Antibody recognition of the flagellar export protein FliJ: a stepwise account of substitutions at the interface

The most distinctive residue of this site was a glutamate on the target's first helix, which the heavy chain met with both a charged and a greasy side chain. The target was FliJ from Cryobacterium, a protein of the bacterial flagellar export machinery; the chain studied may be one domain of it.

Target sequence: MDPRLERLVAERASLAAESERLAALLAAERSGRALRAISLAYGTGCKDDFERERQCRADEEQMKQVRSLTRALDRQYHHLTTSARAARESG

The binder was an antibody Fv, a heavy-chain and a light-chain variable domain. Residues are numbered sequentially along each chain.

Starting design: VH: EVQLVESGGGLVQPGGSLRLSCAASGFDIELYAIHWVRKAPGKGLEWVARILAANGSTRYADSVKGRFTISADTSKNTAYLQMNSLRAEDTAVYYCSRQERLISSGLGYWGQGTLVTVSS VL: DIQMTQSPSSLSASVGDRVTITCRASQDIGSYLAWYQEKPGKAPKLLIYSASTLQSGVPSRFSGSRSGTDFTLTISSLQPEDFATYYCQQYNYNVWTFGQGTKVEIK

Backbone model:
């Protein structure tokens, strides 16, 4: 197998694992989020409320990046496999 | 093989601007986050900025936020660091680096560095 | 930002010595920690990532460990080529930060 394709397969598995990990983290971090939002809006939030919301937003941003990377990786994998097939068929 | 080649360093006066380039080969910069790391004379390594071109996500160290802009041109497989409002403490060798893996990991690939000197 | 406090700042050692360098994170970073070796005039070299995973091509005398927010780099038997400056670095996907470095010098 092309070493580039082998690398992409390994990276795809890592992205899937990271997505699963982040989903679990976000499920916990989003628990009580509405209550935190109310506390922060009324100025009654504590330091932990600010930190939990910050961490939740950071993990959401990371999930967005993982999804974008997965789409980009899938496009490159498709291009490499399609190009290899086209080269064999023309030659 | 993965290669990163920095260019654009030089001597510049305080308050000036400089744009560094990082030409990448052997991988697609859309997939791998590109980082800038600097080493000032007599000081340790300092992480400066990163870009993930796949979604345009950027991050900056507090020391450069608002003055430096990281960008990428995926058609040229090249990342850039636009440095504005330069100060003497920005004097350093600037390295372009790539993460070992697509998701957060150590910086497994480094260029040779380009020297930026900010002096009157 | 997450602060990485590295100790010692420098140490002197002989070939064959066991060398231990520590790094403490100001908050939980999980295992998202890397160790680098830097020699004068050369780009840094990644030694360890994920706190304890040895990078390909790095000699097995290097090892890393984690206990909570405390991280350790160990060189089991120091070699002449290991005299260098070592950095820890957290990469928990937000803003990345390096420790201040540990210079390992020949005694």
């Amino acid at each position: 197998m092309d070493p580039r394709l082998e690398r992409l397969v390994a990276e795809r598995a890592s992205l899937a694992a990271e997505s699963e990990r982040l989903a679990a983290l976000l499920a916990a971090e989003r628990s009580g989020r509405a209550l935190r939002a109310i506390s922060l809006a009324y100025g009654t939030g504590c330091k932990d409320d600010f930190e939990r919301e910050r961490q939740c937003r950071a993990d959401e941003e990371q999930m967005k990046q993982v999804r974008s990377l997965t789409r980009a990786l899938d496009r490159q994998y498709h291009h490499l496999t399609t190009s290899a097939r086209a080269a064999r068929e023309s030659g | 093989e993965v290669q990163l080649v920095e260019s654009g360093g030089g001597l510049v006066q305080p308050g000036g601007s400089l744009r560094l380039s990082c030409a990448a080969s052997g991988f697609d910069i859309e997939l791998y986050a590109i980082h800038w790391v600097r080493k000032a004379p007599g000081k340790g390594l300092e992480w400066v900025a990163r870009i993930l071109a796949a979604n345009g996500s950027t991050r900056y160290a507090d020391s450069v936020k608002g003055r430096f802009t990281i960008s990428a041109d995926t058609s040229k497989n090249t990342a850039y660091l636009q440095m504005n409002s330069l100060r003497a403490e920005d004097t350093a060798v600037y390295y372009c680096s790539r993460q070992e893996r697509l998701i957060s990991s150590g910086l497994g690939y480094w260029g040779q560095g380009t020297l930026v000197t900010v002096s009157s | 930002d997450i602060q990485m406090t590295q100790s010692p700042s420098s140490l002197s050692a002989s070939v064959g010595d066991r060398v231990t360098i520590t790094c403490r994170a100001s908050q939980d970073i999980g295992s998202y920690l890397a160790w680098y070796q830097e020699k004068p005039g050369k780009a840094p070299k990644l030694l360890i990532y994920s706190a304890s995973t040895l990078q390909s091509g790095v000699p097995s005398r290097f090892s890393g460990s984690r206990s909570g927010t405390d991280f350790t780099l160990t060189i089991s038997s120091l070699q002449p080529e290991d005299f260098a400056t070592y950095y820890c670095q957290q990469y928990n996907y937000n803003v990345w930060t390096f420790g201040q470095g540990t210079k390992v010098e020949i005694k």

That glutamate was Glu11. In the starting model, heavy-chain Arg101 formed a salt bridge with it and heavy-chain Leu102 lay against it. Nearby, heavy-chain Leu31 covered target Ala72 and Leu73, heavy-chain Leu52 rested on Gln65 and Leu69, and heavy-chain Glu30 paired with Arg75. The light chain contributed Tyr32, hydrogen-bonded to target Arg21, and Tyr93, placed over Ala58, Asp59 and Gln62. The surface was thus helical and mostly polar, with a small greasy patch.

No binding was measured here: structures and outcomes alike were computed, and whether any of these designs binds in reality is unknown. Each step was compared with the incumbent, the best design up to that point.

1. The first step placed tryptophan in place of heavy-chain Arg59, in CDR-H2. For this binder, the substitution was predicted to help binding, and it was carried forward. Arg59 had only grazed target Glu61 and Gln65, whereas Trp59 lay firmly against Gln65. The likely reason is size: the broad indole offered more surface to the helix than arginine had used.

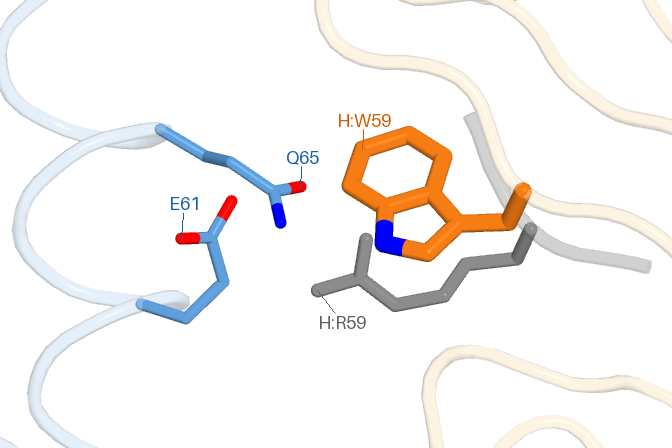
Close-up of tryptophan in place of heavy-chain Arg59, with the old side chain in gray, the new one in orange and target residues Glu61 and Gln65 in blue. Dashes in these pictures mark polar contacts in a single prediction; the discussion ignores those that don't recur across predictions.

2. This step combined leucine in place of heavy-chain Arg98, in CDR-H3, with leucine in place of light-chain Tyr32, in CDR-L1. With both applied, contact with the target was predicted to weaken greatly, and the incumbent stood. Arg98 had held no lasting contact, but Tyr32 had hydrogen-bonded to target Arg21. The new model gave no trustworthy placement of the binder. Leucine cannot make that hydrogen bond, which may have contributed, though the two substitutions cannot be separated.

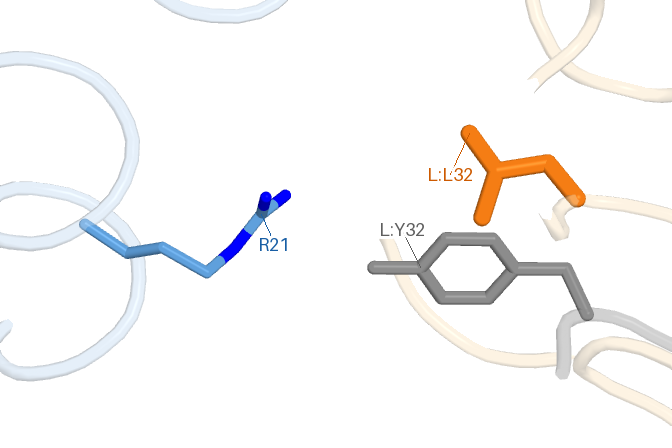
Close-up of leucine in place of light-chain Tyr32, with target residue Arg21.

3. Here glycine stood in place of heavy-chain Glu100, in CDR-H3. Carrying it, the binder was predicted to be a far weaker one than the incumbent, which was kept. Glu100 had made no steady contact with the target, so the contacts do not explain the loss, and the altered complex could not be placed reliably. Glycine's greater flexibility may have disturbed the loop, but that is only an inference.

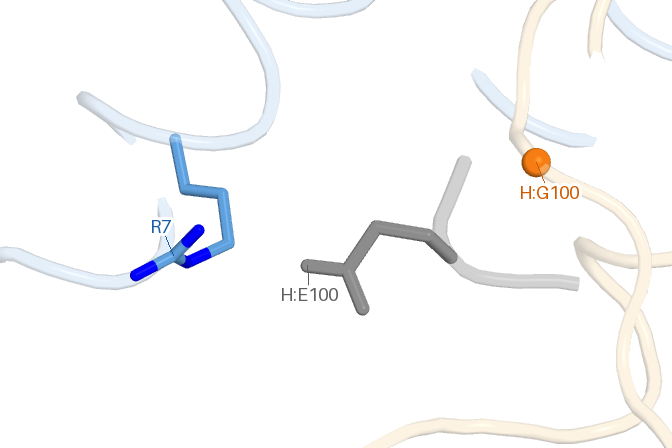
Close-up of glycine in place of heavy-chain Glu100, with target residue Arg7.

4. Two CDR-H1 substitutions came together: leucine in place of heavy-chain Asp28 and valine in place of heavy-chain Tyr32. For this binder, the pair was predicted to hinder binding, and it was set aside. Leu28 gained packing on target Gln76, and Trp59 gained packing on Glu61. Against this, Val32 left the neighbourhood of Arg7 and Glu11 for a slight touch on Leu69, while Glu30 lost its salt bridge with Arg75 and its packing on Ala72. Losing the charge pair plausibly mattered, but the share of each substitution is unknown.

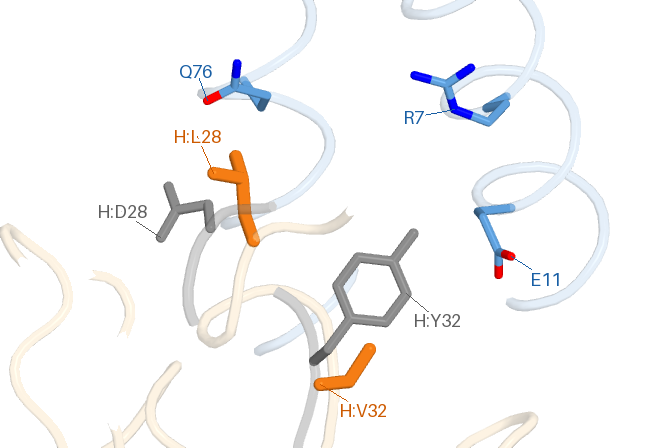
Close-up of valine in place of heavy-chain Tyr32 and leucine in place of heavy-chain Asp28, with target residues Arg7, Glu11 and Gln76.

5. This step put valine in place of heavy-chain Arg101, in CDR-H3. With it applied, contact with the target was predicted to weaken, and the incumbent remained. Arg101 had formed a salt bridge with Glu11 and a hydrogen bond to Ser14; Val101 merely brushed Glu11. Heavy-chain Tyr32 picked up a hydrogen bond to Glu11, but Leu31 lost packing on Gln76 and Leu102 lost packing on Leu69. An uncharged side chain probably could not replace arginine's attraction to the glutamate.

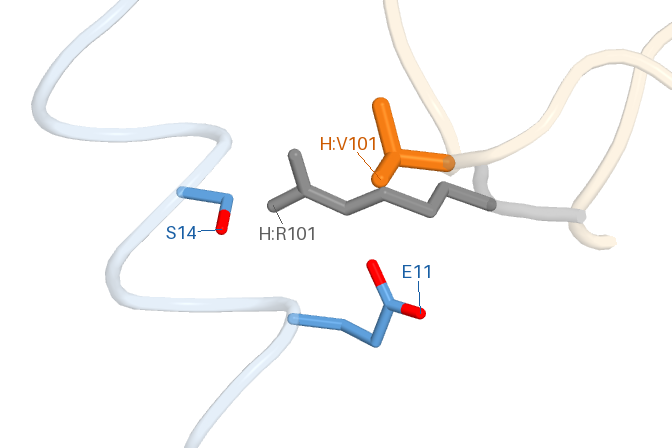
Close-up of valine in place of heavy-chain Arg101, with target residues Glu11 and Ser14.

6. Phenylalanine took the place of heavy-chain Tyr32, in CDR-H1. Carrying it, the binder was predicted to be weaker than the incumbent, which was retained. Tyr32 had sat loosely beside target Arg7 and Glu11; Phe32 kept only a faint touch on Glu11. Since the two side chains differ by one hydroxyl, the loss suggests that this polar group was useful beside charged neighbours.

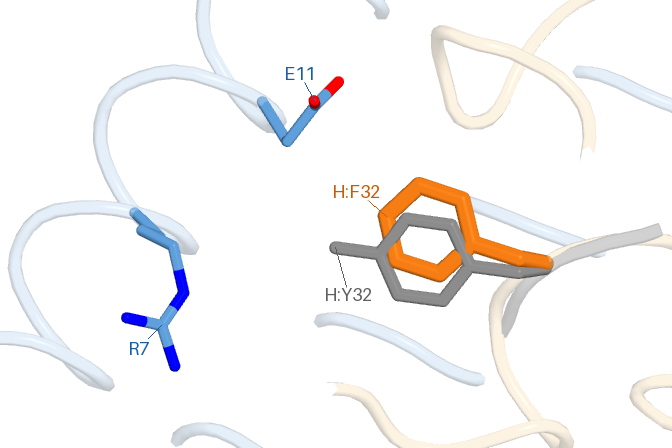
Close-up of phenylalanine in place of heavy-chain Tyr32, with target residues Arg7 and Glu11.

7. At the same position, isoleucine replaced heavy-chain Tyr32. For this binder, the substitution was predicted to hinder binding severely, and it was not kept. Ile32 held no lasting contact with the target. Nearby, Glu30 lost its packing on Ala72, and Leu31 lost its packing on Leu73 and Gln76. Isoleucine lacks both the hydroxyl and the aromatic ring, which may be why it was predicted to fare worse than phenylalanine.

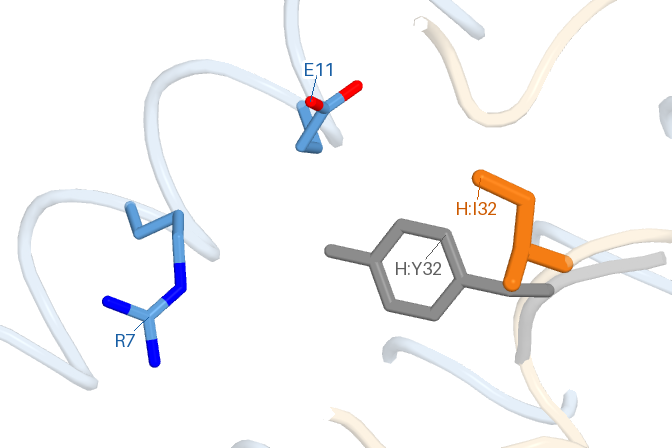
Close-up of isoleucine in place of heavy-chain Tyr32, with target residues Arg7 and Glu11.

8. Tyrosine was introduced in place of heavy-chain Leu31, in CDR-H1. With it applied, contact with the target was predicted to weaken greatly, so the incumbent stood. Leu31 had packed against target Ala72, Leu73 and Gln76, and with Tyr31 the model found no dependable arrangement of the two partners. A bulkier, more polar side chain probably suited this small greasy patch poorly.

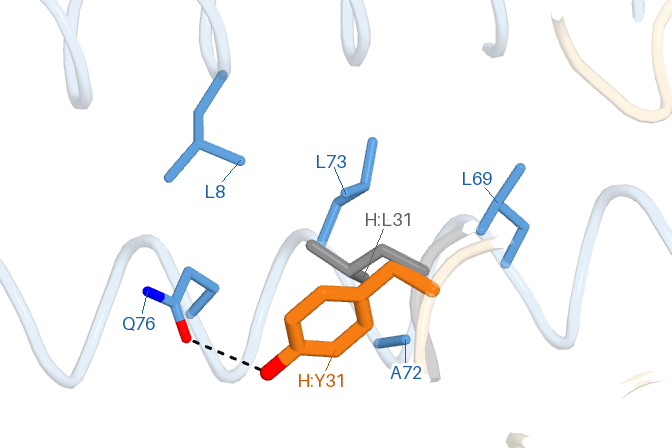
Close-up of tyrosine in place of heavy-chain Leu31, with target residues Leu8, Leu69, Ala72, Leu73 and Gln76.

9. Arginine was introduced in place of light-chain Asn92, in CDR-L3. Carrying it, the binder was predicted to be stronger than the incumbent, and it became the new one. Asn92 had made no steady contact, whereas Arg92 formed a salt bridge with target Asp59. The gain plausibly came from placing a positive charge beside an acidic residue that asparagine had left unpaired.

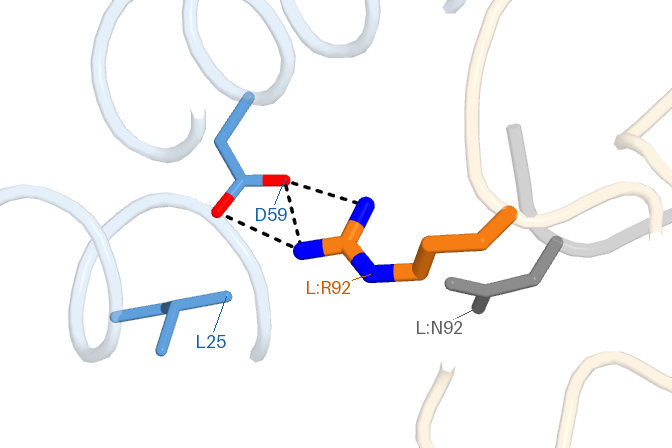
Close-up of arginine in place of light-chain Asn92, with target residues Leu25 and Asp59.

10. This step joined tryptophan in place of heavy-chain Leu31 with serine in place of light-chain Tyr32. For this binder, the pair was predicted to hinder binding, and it was dropped. Trp31 packed on Ala72 and Gln76 but no longer on Leu73, and Ser32 lost the hydrogen bond to Arg21. The backbone of Leu102 gained a hydrogen bond to Glu11, yet Asp28 lost one to Gln76, Glu30 lost packing on Ala72 and Leu52 lost packing on Gln65. Light-chain Arg92 also came near the like-charged Arg21. Tryptophan's bulk may have shifted its neighbours, though the pair leaves this unresolved.

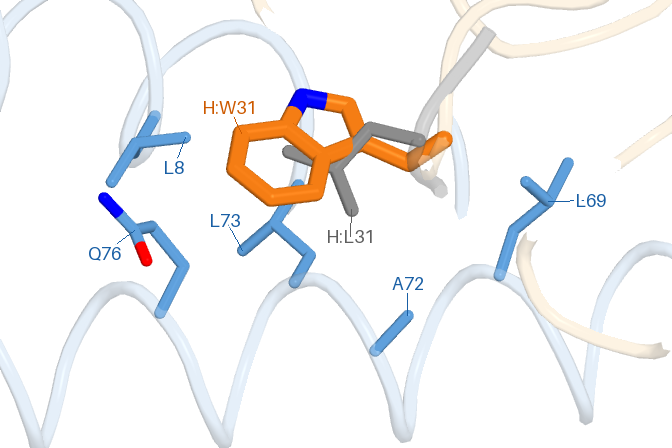
Close-up of tryptophan in place of heavy-chain Leu31, with target residues Leu8, Leu69, Ala72, Leu73 and Gln76.

11. Tyrosine in place of heavy-chain Arg50, in CDR-H2, was paired with tryptophan in place of heavy-chain Leu102, in CDR-H3. With both applied, contact with the target was predicted to persist at about the same strength, and the incumbent was kept. Tyr50 preserved the hydrogen bond to Gln65. Trp102 spread from Glu11 onto Leu15 and Leu69, but Trp59 lost packing on Gln65 and Ile103 lost packing on Glu18. The larger ring's added contact was probably offset by these losses.

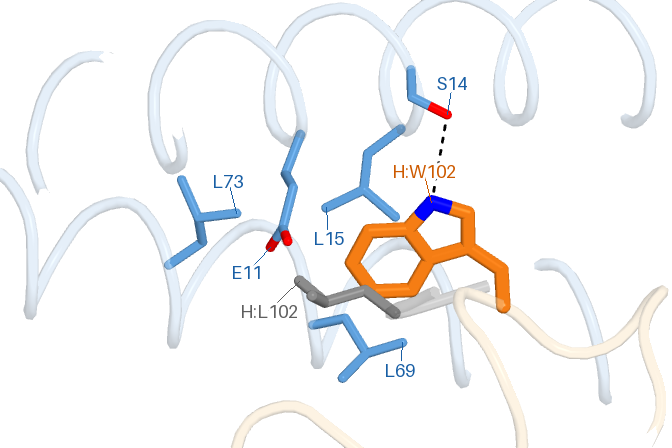
Close-up of tryptophan in place of heavy-chain Leu102, with target residues Glu11, Ser14, Leu15, Leu69 and Leu73.

12. Two light-chain substitutions were combined: glutamate in place of Tyr32 and lysine in place of Arg92. Carrying them, the binder was predicted to be about as strong as the incumbent, which stayed in place. Glu32 only skimmed Arg21, and Lys92 gave up the salt bridge with Asp59 for slight touches on Gln55 and Gln62. Tyr93 gained a hydrogen bond to Gln55, which may have compensated in part.

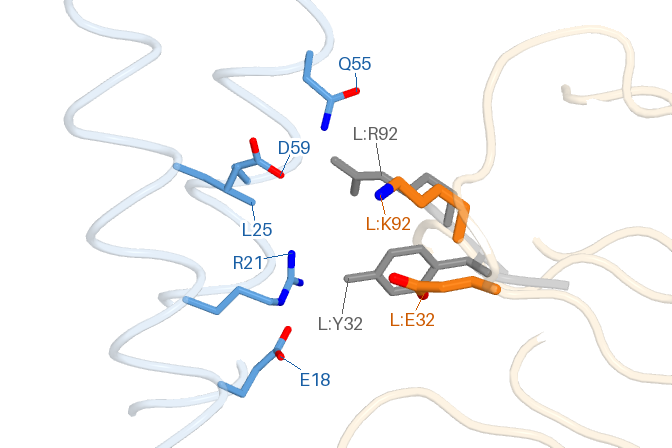
Close-up of lysine in place of light-chain Arg92 and glutamate in place of light-chain Tyr32, with target residues Glu18, Arg21, Leu25, Gln55 and Asp59.

13. Arginine stood in place of heavy-chain Leu52, in CDR-H2. For this binder, the substitution was predicted to hinder binding, and it went no further. Leu52 had packed on Gln65 and Leu69; Arg52 kept Gln65, adding a hydrogen bond, but left Leu69. Ser104 gained a hydrogen bond to Gln62, while Glu30 lost packing on Ala72 and Trp59 on Gln65. A charged side chain was probably a poor partner for the greasy Leu69.

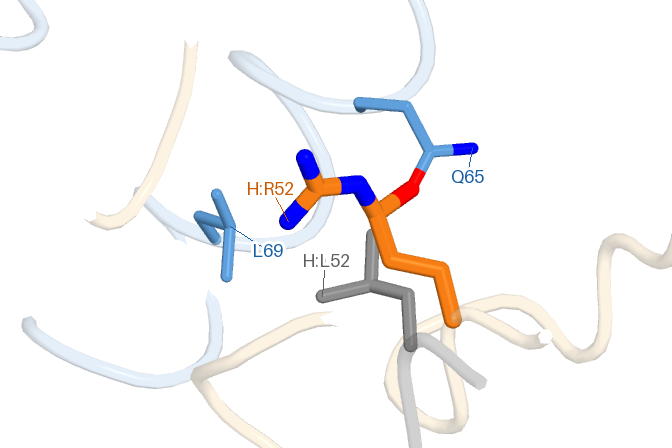
Close-up of arginine in place of heavy-chain Leu52, with target residues Gln65 and Leu69.

14. Histidine was placed at two positions, replacing heavy-chain Arg101 and light-chain Asn94, the latter in CDR-L3. With both applied, contact with the target was predicted to weaken, and the incumbent held. His101 lost the hydrogen bond to Ser14 and only grazed Glu11. His94 exchanged a hydrogen bond to Gln65 for packing on Glu61. Asp28 also lost its hydrogen bond to Gln76, and Ala54 its packing on Ser68. The lost polar contacts fit the outcome, but not which substitution was responsible.

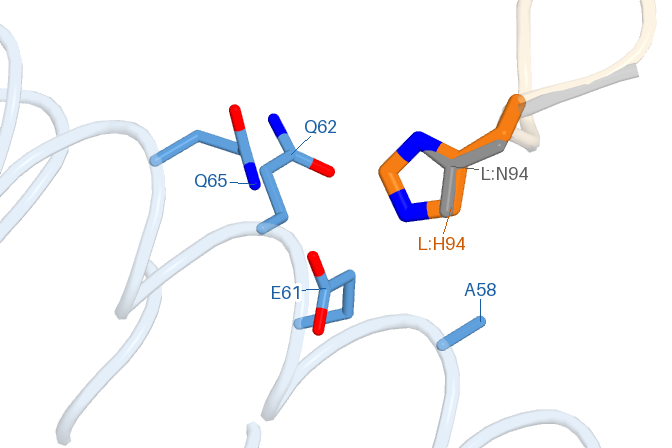
Close-up of histidine in place of light-chain Asn94, with target residues Ala58, Glu61, Gln62 and Gln65.

15. Glutamate alone replaced light-chain Tyr32. Carrying it, the binder was predicted to be no different in strength, to any clear degree, from the incumbent, which was kept. The hydrogen bond to Arg21 gave way to a marginal contact. Attraction between glutamate's negative charge and the arginine may have made up for the lost bond.

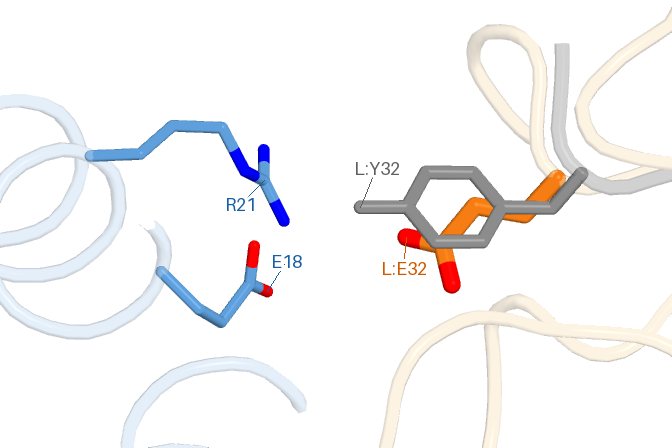
Close-up of glutamate in place of light-chain Tyr32, with target residues Glu18 and Arg21.

16. This step combined glutamine in place of heavy-chain Leu102 with arginine in place of light-chain Gly30, in CDR-L1. For this binder, the pair was predicted to help binding, and both were carried forward. The side chain of Gln102 hydrogen-bonded to the backbone of Glu11 and packed on Glu11 and Leu15, while Arg30 packed on Gln55, where glycine had reached nothing. Glu30 gained a hydrogen bond to Gln76, Ala54 packing on Leu69, and Ile103 packing on Val66. Longer, polar side chains plausibly suited both places, but their contributions were not isolated.

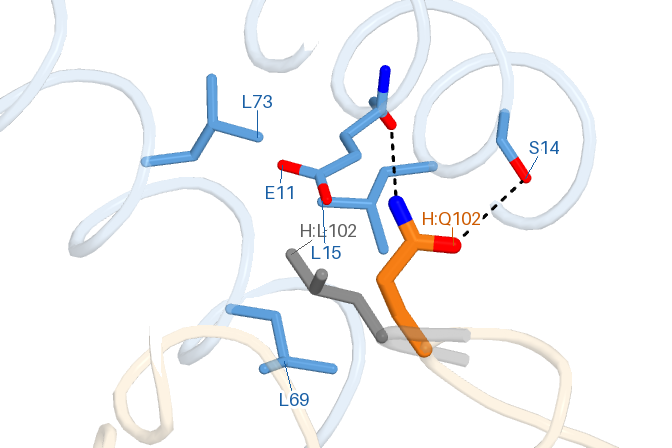
Close-up of glutamine in place of heavy-chain Leu102, with target residues Glu11, Ser14, Leu15, Leu69 and Leu73.

17. Lysine again replaced light-chain Arg92, now alone and beside Arg30. With it applied, contact with the target was predicted to weaken, and the incumbent was retained. Lys92 kept the salt bridge with Asp59 but lost the hydrogen bonds to Gln55, both to its side chain and to its backbone. Arg30 gained salt bridges with Glu29 and Asp59; Tyr32 lost its hydrogen bond to Arg21, and the backbone of Asp28 lost one to Gln55. Asp28 also moved away from the like-charged Glu51. Arginine can form more hydrogen bonds than lysine, which may explain its advantage in this setting.

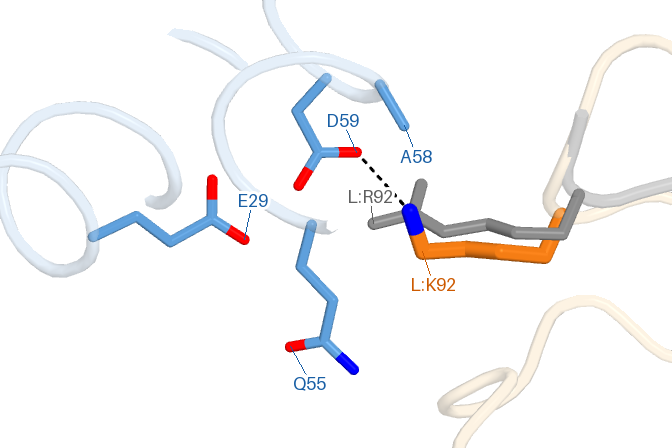
Close-up of lysine in place of light-chain Arg92, with target residues Glu29, Gln55, Ala58 and Asp59.

The best design overall was therefore the one from step 16. It carried heavy-chain Trp59 and Gln102 and light-chain Arg30 and Arg92, and was predicted to bind far better than the starting design.

Final design: VH: EVQLVESGGGLVQPGGSLRLSCAASGFDIELYAIHWVRKAPGKGLEWVARILAANGSTWYADSVKGRFTISADTSKNTAYLQMNSLRAEDTAVYYCSRQERQISSGLGYWGQGTLVTVSS VL: DIQMTQSPSSLSASVGDRVTITCRASQDIRSYLAWYQEKPGKAPKLLIYSASTLQSGVPSRFSGSRSGTDFTLTISSLQPEDFATYYCQQYRYNVWTFGQGTKVEIK

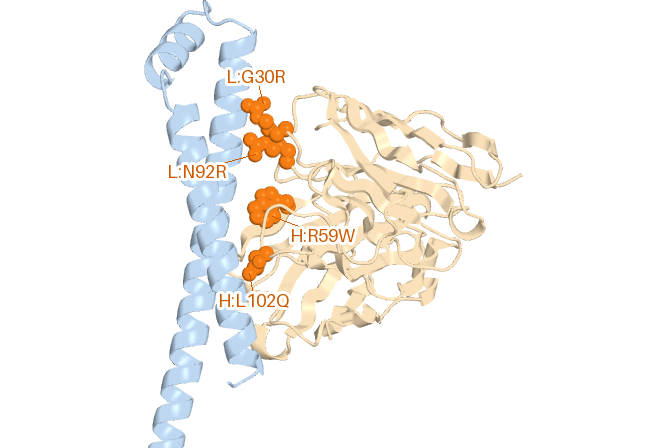
The whole final complex, with the target in pale blue, the binder in pale orange and the side chains that differ from the start as orange spheres.

The predictions favored a binder that covered the small greasy patch and answered the surrounding polar and charged residues. At heavy-chain 31 and 52, leucine suited the patch around Leu69, Ala72 and Leu73. Tyrosine at 31 and arginine at 52 were predicted to weaken binding; tryptophan at 31 did so only in a pair.

At heavy-chain 32, tyrosine was favored: phenylalanine was predicted to be worse and isoleucine much worse, pointing to a role for both ring and hydroxyl near Arg7 and Glu11. Arginine at heavy-chain 101 was preferable to valine, and histidine appeared in a losing pair, although Arg101 showed no listed contact in the final model. Glutamate at 100 was best left alone, for reasons the contacts did not reveal.

Tryptophan at heavy-chain 59 was favored when introduced, though its contact did not persist in the final model. Position 102 was more accommodating: glutamine belonged to a winning pair and tryptophan to a neutral one.

On the light chain, arginine at 92 suited Asp59 and Gln55; lysine's cost depended on the surrounding design. Arginine at 30 was promising but untested alone. At 32, tyrosine and glutamate were predicted to be nearly equivalent opposite Arg21, while leucine and serine appeared only in losing pairs. The predictions thus advised against bulky or charged replacements on the greasy patch, and against giving up polar partners for Glu11, Gln55 and Asp59.